# Designing a minibinder against a Streptomyces GAF domain-containing protein

Target sequence: MPTFNPASGLHDTPEDPDLARRKELLPHLGLADGPVPQFDALARSLATAASELVGHQHLGTMVNIIQDDQHFVGLCLPAPTGGASQADTPATTSMRRMPLSEGWCVHTLHRRRALPLDDVHAMPRWSGNGAISRLRVQSYLGVPLIHRSTGVALGTICAISTVQNTWGRAGVELIKKFGEQGLDLIDHIAAEHQQTQRHVPEHPTPAGIPAPAADQRHAIGTNY

Starting binder: MIRVELNEEQYAEELEKRKKQLKELIEKGGSPEEILQAKADIQEMEFDLSVGDDGAPFVIYIPA

In silico complex, binder last:
Amino acid sequence: MPTFNPASGLHDTPEDPDLARRKELLPHLGLADGPVPQFDALARSLATAASELVGHQHLGTMVNIIQDDQHFVGLCLPAPTGGASQADTPATTSMRRMPLSEGWCVHTLHRRRALPLDDVHAMPRWSGNGAISRLRVQSYLGVPLIHRSTGVALGTICAISTVQNTWGRAGVELIKKFGEQGLDLIDHIAAEHQQTQRHVPEHPTPAGIPAPAADQRHAIGTNY
Amino acid sequence: MIRVELNEEQYAEELEKRKKQLKELIEKGGSPEEILQAKADIQEMEFDLSVGDDGAPFVIYIPA
């Protein structure tokens, strides 16, 4: 199990053995780009279900794709802004990115198991985290998104709260259910992406070619 | 470090082994940092057992 740094009191960001494979895989799944409305809708559904479970609405929920930083491709802000994943603004766009040194999703990813933290201060590994002071997080619930056909860890679905919660087995079952829905959505997006690829000729884009290619359909040196 | 996957029974056996190792570390006057790390590892293993089998294997890391 990864440890914390007793000299600094900060958590250690765990190793990410899938990172190179994930970076190669994500474009093929159609997940290389920014937020997708369907992921925001899933985050809202999780926020509703988790709020019913814990009896309050102080929850933020995310679908997180993890590469060199954390990208919240799905986001539902807590009340009073919750329920409105409207058009992104510069402020909300910046809320969709987080360094790998913050939050617990890097641990959820490394564990490849659900992570129910009723109290983020309960153990040293969780309490040395900058998200506590920056976002005032008191509790966390997350599940990894393990890509079904490759076994590559893609990211997480998670909830955070400014109050402590008792997640229990009901919380773990809830987040795992949403993990499966997230993977269903990922599979759907990938299938749509592959159909789009069938109508576009394959071609290499040589390094140094100005974007866009002279042919906007990217047919420079059409494959074979 | 080497990642090792265990079933629940194997994981509980490893936990008891680590508790014995912690007891020995304390008795021989191990450093505060070593003791804190060993306690944290035990706490995490107890946490994982209390959640139970969520369809994923239990994992430990051992030195290469």

All structures here are computed, and each effect on binding is judged from the modelled interface rather than measured.

## 1. Binder position 54

What does D54E do to the starting binder?

It is predicted to be strongly advantageous and becomes the running best. Glu54 keeps the loop's backbone hydrogen bond to target Lys176 but loses Asp54's packing there. Binder Arg3 gains a salt bridge to target Asp18, and binder Asp53 and Ala56 settle against target Ala114 and Arg113, while binder Leu36 leaves target Phe4. The benefit may come from this wider reseating.

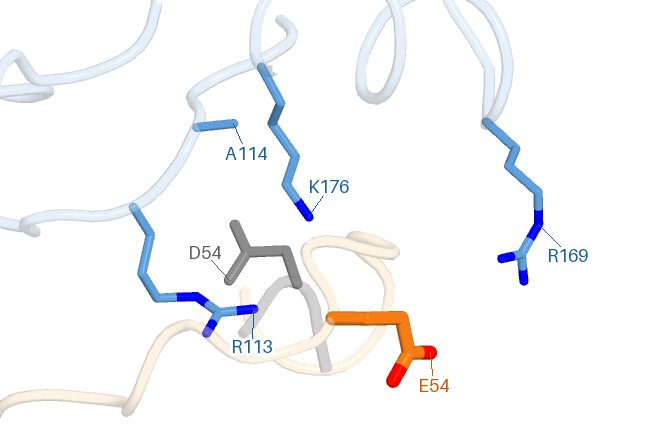
D54E near target Arg113, Arg169 and Lys176, with the old side chain gray, the new one orange and target residues blue. Only one of the repeated predictions is pictured each time, with dashes for its possible hydrogen bonds; the description keeps to bonds found in a majority of the models.

## 2. Binder position 54

How does E54M fare?

This swap is predicted to be severely damaging. Glu54's hydrogen bond to target Lys176 gives way to a complex that cannot be modelled reliably. An oily side chain may suit these charged surroundings poorly, but the old bond uses the backbone and does not itself explain the loss.

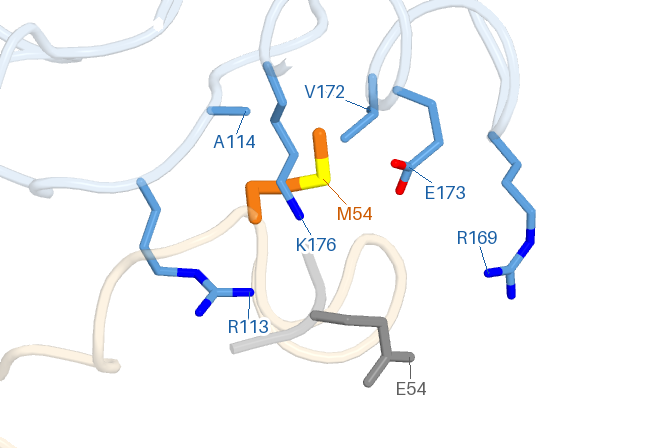
E54M laid onto the earlier design's pose, near target Arg169, Glu173 and Lys176.

## 3. Binder positions 37 and 53

What happens with Q37Y and D53W together?

The pair is predicted to be very damaging. Helix residue Tyr37 touches target Pro2 and Pro6, as Gln37 did. In the loop, Asp53 had a salt bridge to target Lys176 and a hydrogen bond to the target's Ala114 backbone. Trp53 instead lies against target Gly168, Arg169 and Val172, and the binder shifts. Losing the aspartate's anchoring is the likelier cause.

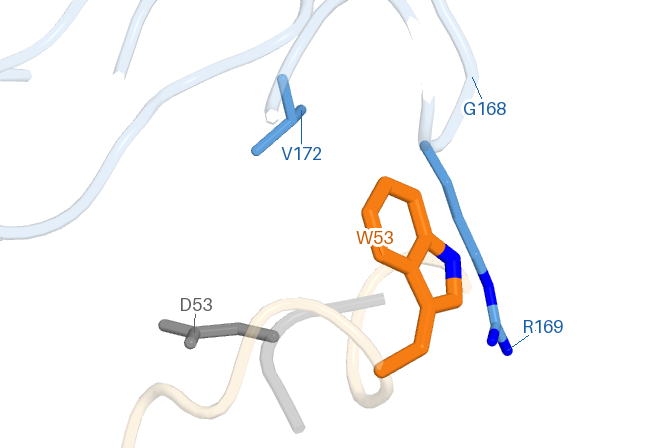
D53W near target Gly168, Arg169 and Val172, with the old binder laid onto the new pose.

## 4. Binder position 53

What about D53L alone?

It is predicted to be severely damaging, and no dependable binding arrangement emerges. Leucine is close to aspartate in size, but its side chain can neither pair with target Lys176 nor hydrogen-bond to target Ala114. This suggests that filling the space is not enough.

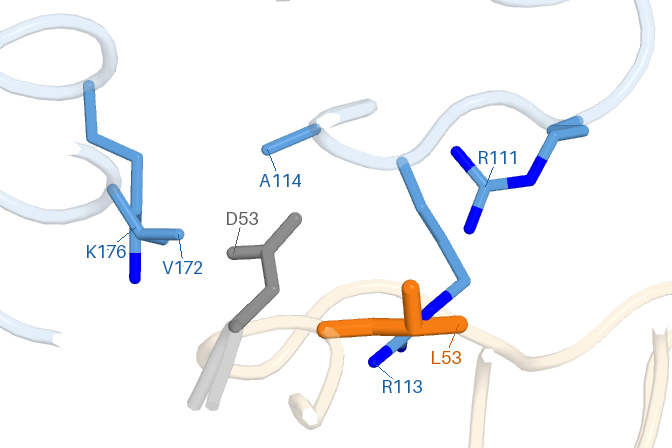
D53L laid onto the earlier design's pose, near target Ala114, Val172 and Lys176.

## 5. Binder position 3

How does R3N compare with the running best?

The swap is predicted to be plainly damaging. Arg3, on the first strand, forms a salt bridge with target Asp18 and rests against target Arg112 despite their like charges. The shorter Asn3 only grazes Arg112. Relieving the repulsion apparently fails to repay the lost bridge and packing, even with binder Val59 now touching Arg112.

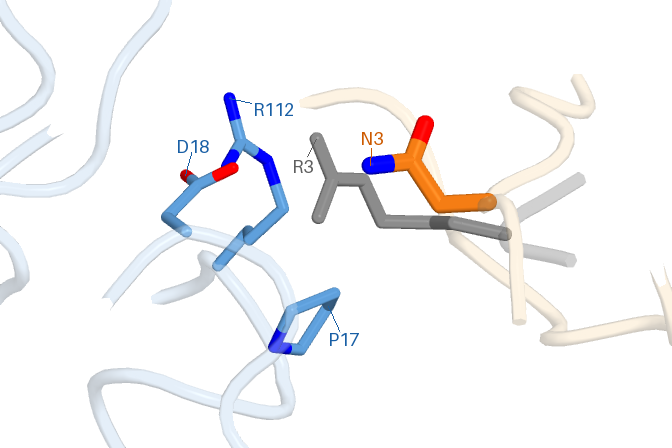
R3N beside target Pro17, Asp18 and Arg112.

## 6. Binder positions 53, 58 and 59

What follows from combining D53N, F58V and V59Y?

This mutant is predicted to be highly damaging. Neutral Asn53 gives up target Ala114 and Lys176 for Arg113, and binder Glu54 also loses its bond to Lys176. On the second strand, Val58 keeps Phe58's contact with target Arg113, while Tyr59 trades target Arg111 for Arg112. The lost charge at 53 is a plausible culprit, though not isolated here.

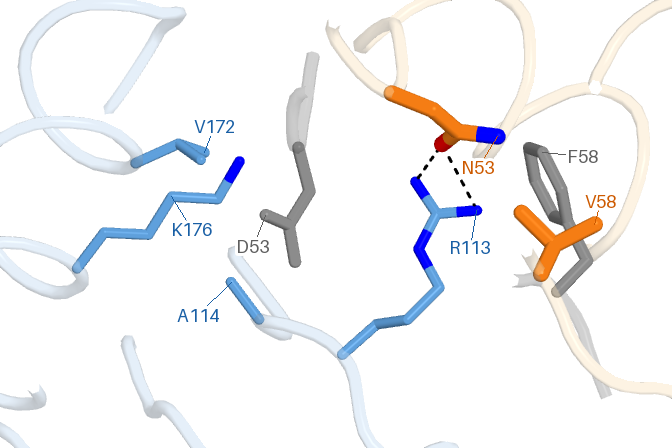
D53N and F58V near target Arg113, Ala114 and Lys176.

## 7. Binder positions 40, 43 and 61

How do A40V, Q43L and Y61E fare together?

They are predicted to be strongly damaging. In the helix, Val40 loses Ala40's backbone bond to target Arg125 and merely brushes target Pro124, while Leu43 loosens the contact with target Met123. Strand residue Glu61 still hydrogen-bonds to target His110, but gives up tyrosine's packing against it and Pro17, and brings negative charge near target Glu15. That repulsion may contribute, although blame cannot be assigned to one swap.

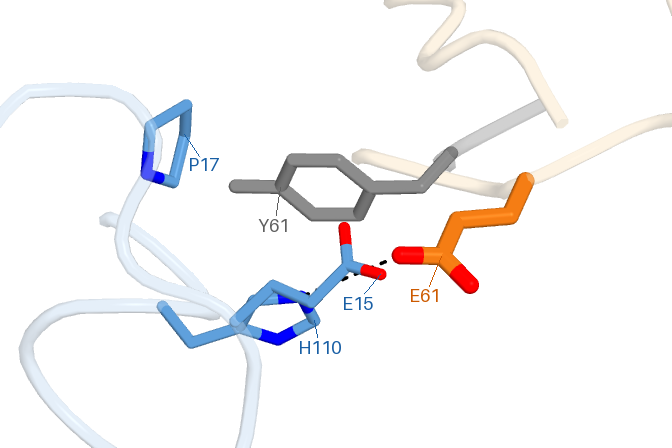
Y61E beside target Glu15, Pro17 and His110.

## 8. Binder positions 3, 54 and 61

What is the effect of R3Y, E54P and Y61D?

The trio is predicted to be very damaging. Tyr3 abandons target Asp18 and Arg112 for Glu15, Pro17 and His110. Asp61 makes only faint contact where Tyr61 sat against target Pro17 and His110. Pro54 preserves the backbone bond to target Lys176, so suspicion falls on the strand swaps.

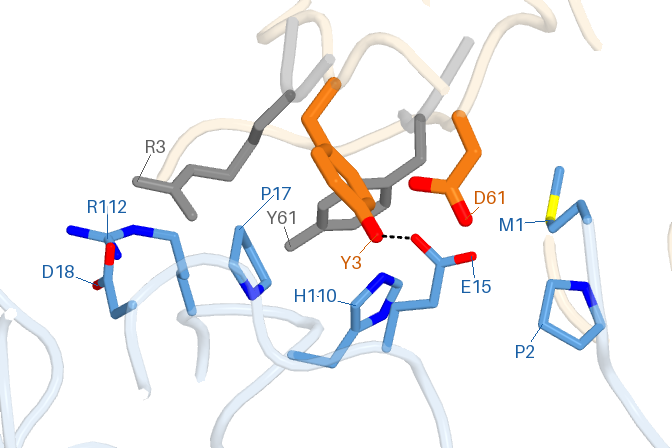
R3Y and Y61D near target Glu15, Pro17, Asp18, His110 and Arg112.

## 9. Binder position 54

What does E54P do by itself?

It is predicted to be tolerated, with no real change, so Glu54 stays. The backbone bond to target Lys176 survives, and binder Asp53 exchanges packing against target Ala114 for Val172. Charge thus seems dispensable at 54, and mutant 8 probably suffered from its other swaps.

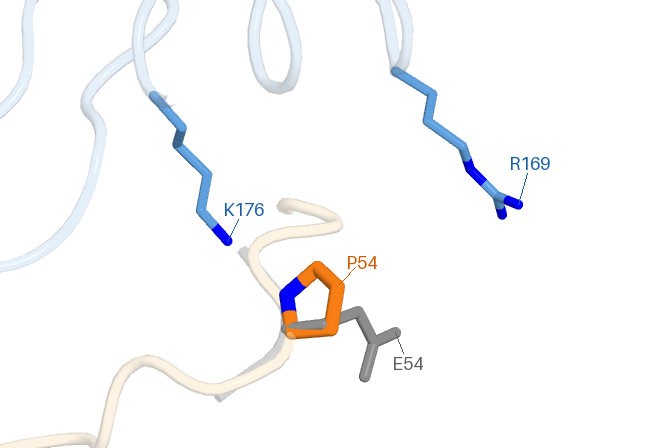
E54P near target Arg169 and Lys176.

## 10. Binder position 53

How does the binder respond to D53Y?

The change is predicted to be severely damaging, leaving the binder without a trustworthy placement. Tyrosine can hydrogen-bond, but it is bulky and neutral, and probably cannot reproduce aspartate's compact link between target Ala114 and Lys176.

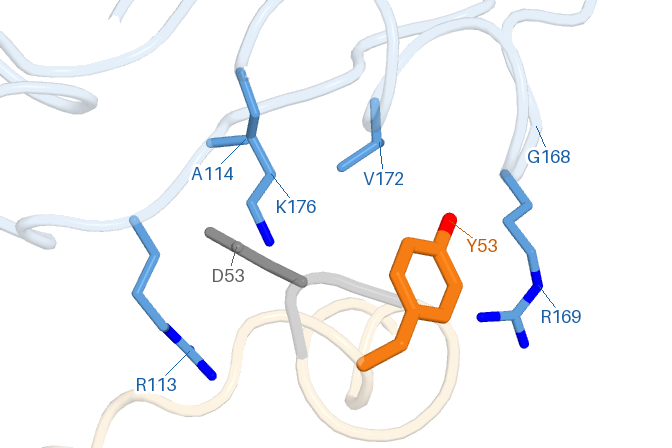
D53Y near target Ala114, Val172 and Lys176.

## 11. Binder positions 1 and 52

What comes of M1V with G52W?

The pair is predicted to be tolerated, and the running best is unchanged. Binder residue 1 moves from the target's Met1 to its Pro17. Gly52 hardly reaches target Val172 and Glu173, whereas Trp52 leans on target Arg169 and Glu173. This loop position appears to have room for bulk, but the added contact brings no net gain.

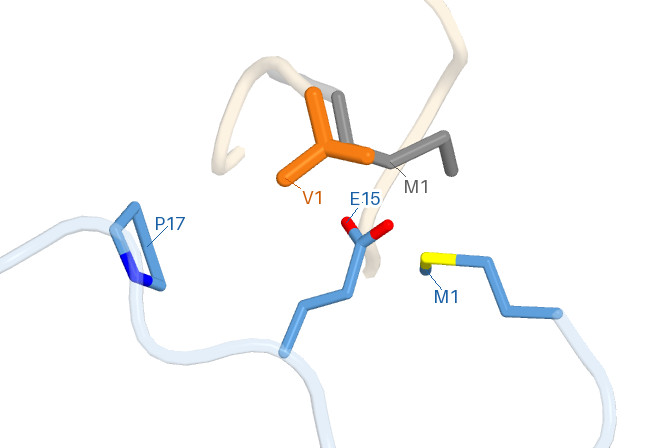
M1V near target Met1, Glu15 and Pro17.

## 12. Binder positions 44 and 57

Where do E44I and P57Q leave the design?

Together they are predicted to be strongly damaging. Helix residue Ile44 touches target Met123, Arg125 and Trp126 but forfeits Glu44's salt bridge to Arg125. Gln57 gains a backbone bond to target Arg113, which Pro57 only skimmed. The new contacts seem a poor trade for the charge pair, though losing proline's rigidity could also matter.

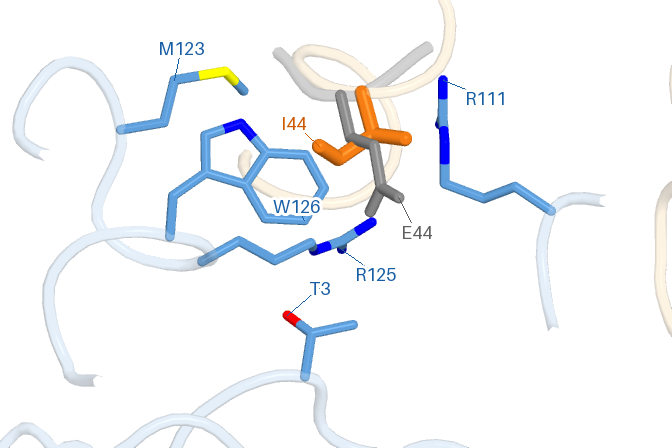
E44I beside target Met123, Arg125 and Trp126.

## 13. Binder positions 44 and 52

What happens with E44D and G52P?

This mutant is predicted to be clearly advantageous, and both swaps enter the running best. Asp44 keeps the salt bridge and packing with target Arg125 on a shorter side chain. Pro52 nestles against target Arg169 and Val172, where glycine made little contact, and may also stiffen the loop. This mutant alone cannot divide the credit.

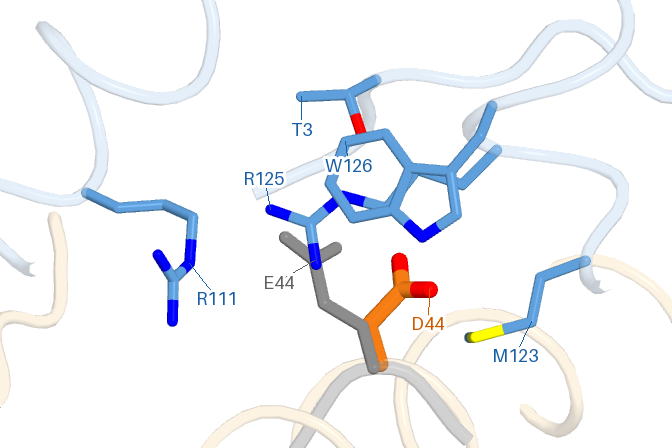
E44D near target Arg111, Met123 and Arg125.

## 14. Binder positions 1, 3 and 33

How do M1H, R3W and E33L compare with the running best?

They are predicted to be tolerated, making little difference, and are not kept. Trp3 loses the salt bridge to target Asp18 but lies against target Pro17 and Arg112. His1 hydrogen-bonds to target Glu15, which binder Met1 only brushed. Leu33 grazes target Ala7, whereas Glu33 had no steady partner. The new contacts may offset the lost bridge.

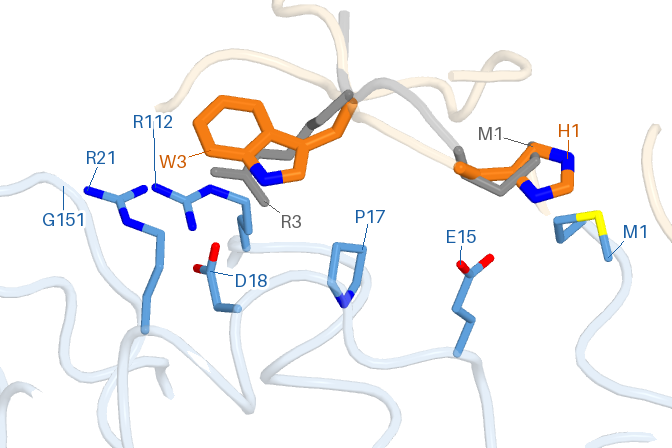
R3W and M1H near target Glu15, Pro17, Asp18 and Arg112.

## 15. Binder position 59

What does V59Y do alone?

The swap is predicted to be tolerated, an even trade, and Val59 remains. Packing moves from target Arg111 to Arg112, and binder Pro57 gains a backbone bond to target Arg113. Either side chain seems able to rest along an arginine, which points to the other swaps in mutant 6.

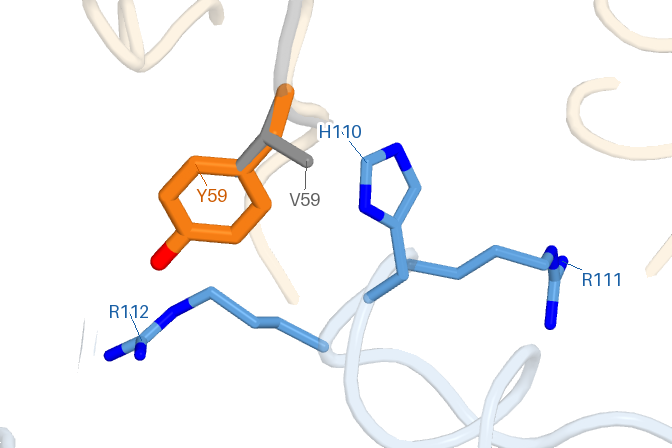
V59Y beside target His110, Arg111 and Arg112.

## 16. Binder positions 36, 37 and 40

What is the result of L36Y, Q37N and A40V?

These helix swaps are predicted to be plainly advantageous, and all are carried forward. Val40 fits against target Thr3, Pro124 and Arg125, where Ala40 no longer has a steady contact. Residue 37 moves from target Pro2 to Met1, and Tyr36 leaves target Pro6 for light touches on Thr3, Phe4 and Pro124. Valine's fuller packing is a plausible reason, but it is not isolated, and the same swap was part of the damaging mutant 7.

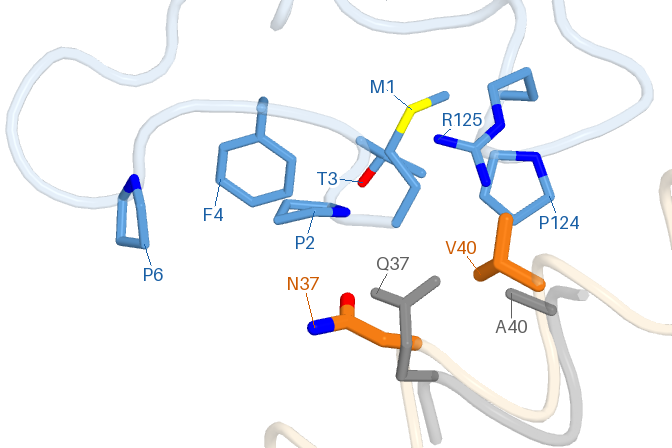
Q37N and A40V near target Met1, Thr3, Pro124 and Arg125.

## 17. Binder position 52

What does the reversal P52G do?

It is predicted to be clearly damaging, so proline stays. Gly52 retains only a trace of contact with target Val172 and none with Arg169. This isolates a benefit of proline in the running best, probably from packing and loop rigidity.

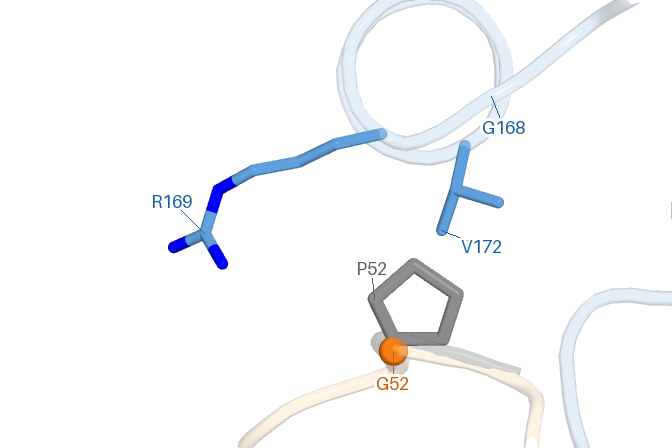
P52G beside target Gly168, Arg169 and Val172.

## 18. Binder positions 37, 53 and 58

How does a mutant with N37W, D53W and F58L fare?

It is predicted to be severely damaging and yields no reliable model of the complex. The swaps replace Asn37 at target Met1, Phe58 at target Arg113, and Asp53 between target Ala114 and Lys176. Earlier mutants suggest that losing Asp53 could be enough.

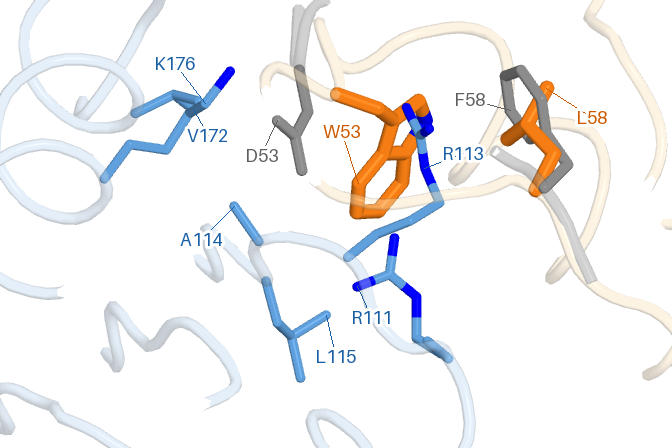
D53W and F58L laid onto the earlier design's pose, near target Arg113, Ala114 and Lys176.

## The final design

The overall best is mutant 16, carrying L36Y, Q37N, A40V, E44D, G52P and D54E. It is predicted to bind far better than the start, with a confidently modelled interface.

Final sequence: MIRVELNEEQYAEELEKRKKQLKELIEKGGSPEEIYNAKVDIQDMEFDLSVPDEGAPFVIYIPA

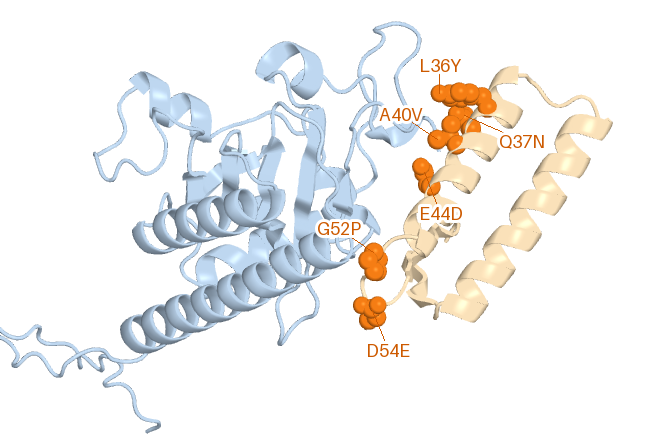
The whole final complex, with the target pale blue, the binder pale orange and side chains that differ from the start as orange spheres.

## What this target wants from a binder

The predictions favor acidic side chains facing the target's arginines and lysine. Binder Asp53 is the clearest case: it links target Lys176 and Ala114, and every mutant replacing it fares far worse. Binder Asp41 and Asp44 pair with target Arg125, Asp48 with Arg111, and Glu54 in the final model with Arg169, although proline is tolerated at 54.

They also favor packing around these charges: binder Pro52 against target Arg169 and Val172, Val40 against Pro124, Phe58 against Arg113, and Tyr61 against Pro17 and His110. Binder Phe47 covers target Leu115, Pro116, Leu117 and Met123, though, like Asp41 and Asp48, it is never varied. Binder position 3 appears to need a large side chain that reaches target Arg112, while 59 accepts valine or tyrosine.

The predictions argue against neutral residues at binder position 53, methionine at 54, glycine at 52 and asparagine at 3. Less certainly, since these swaps come only in combinations, they also disfavor removing the acid at 44 or placing one at 61.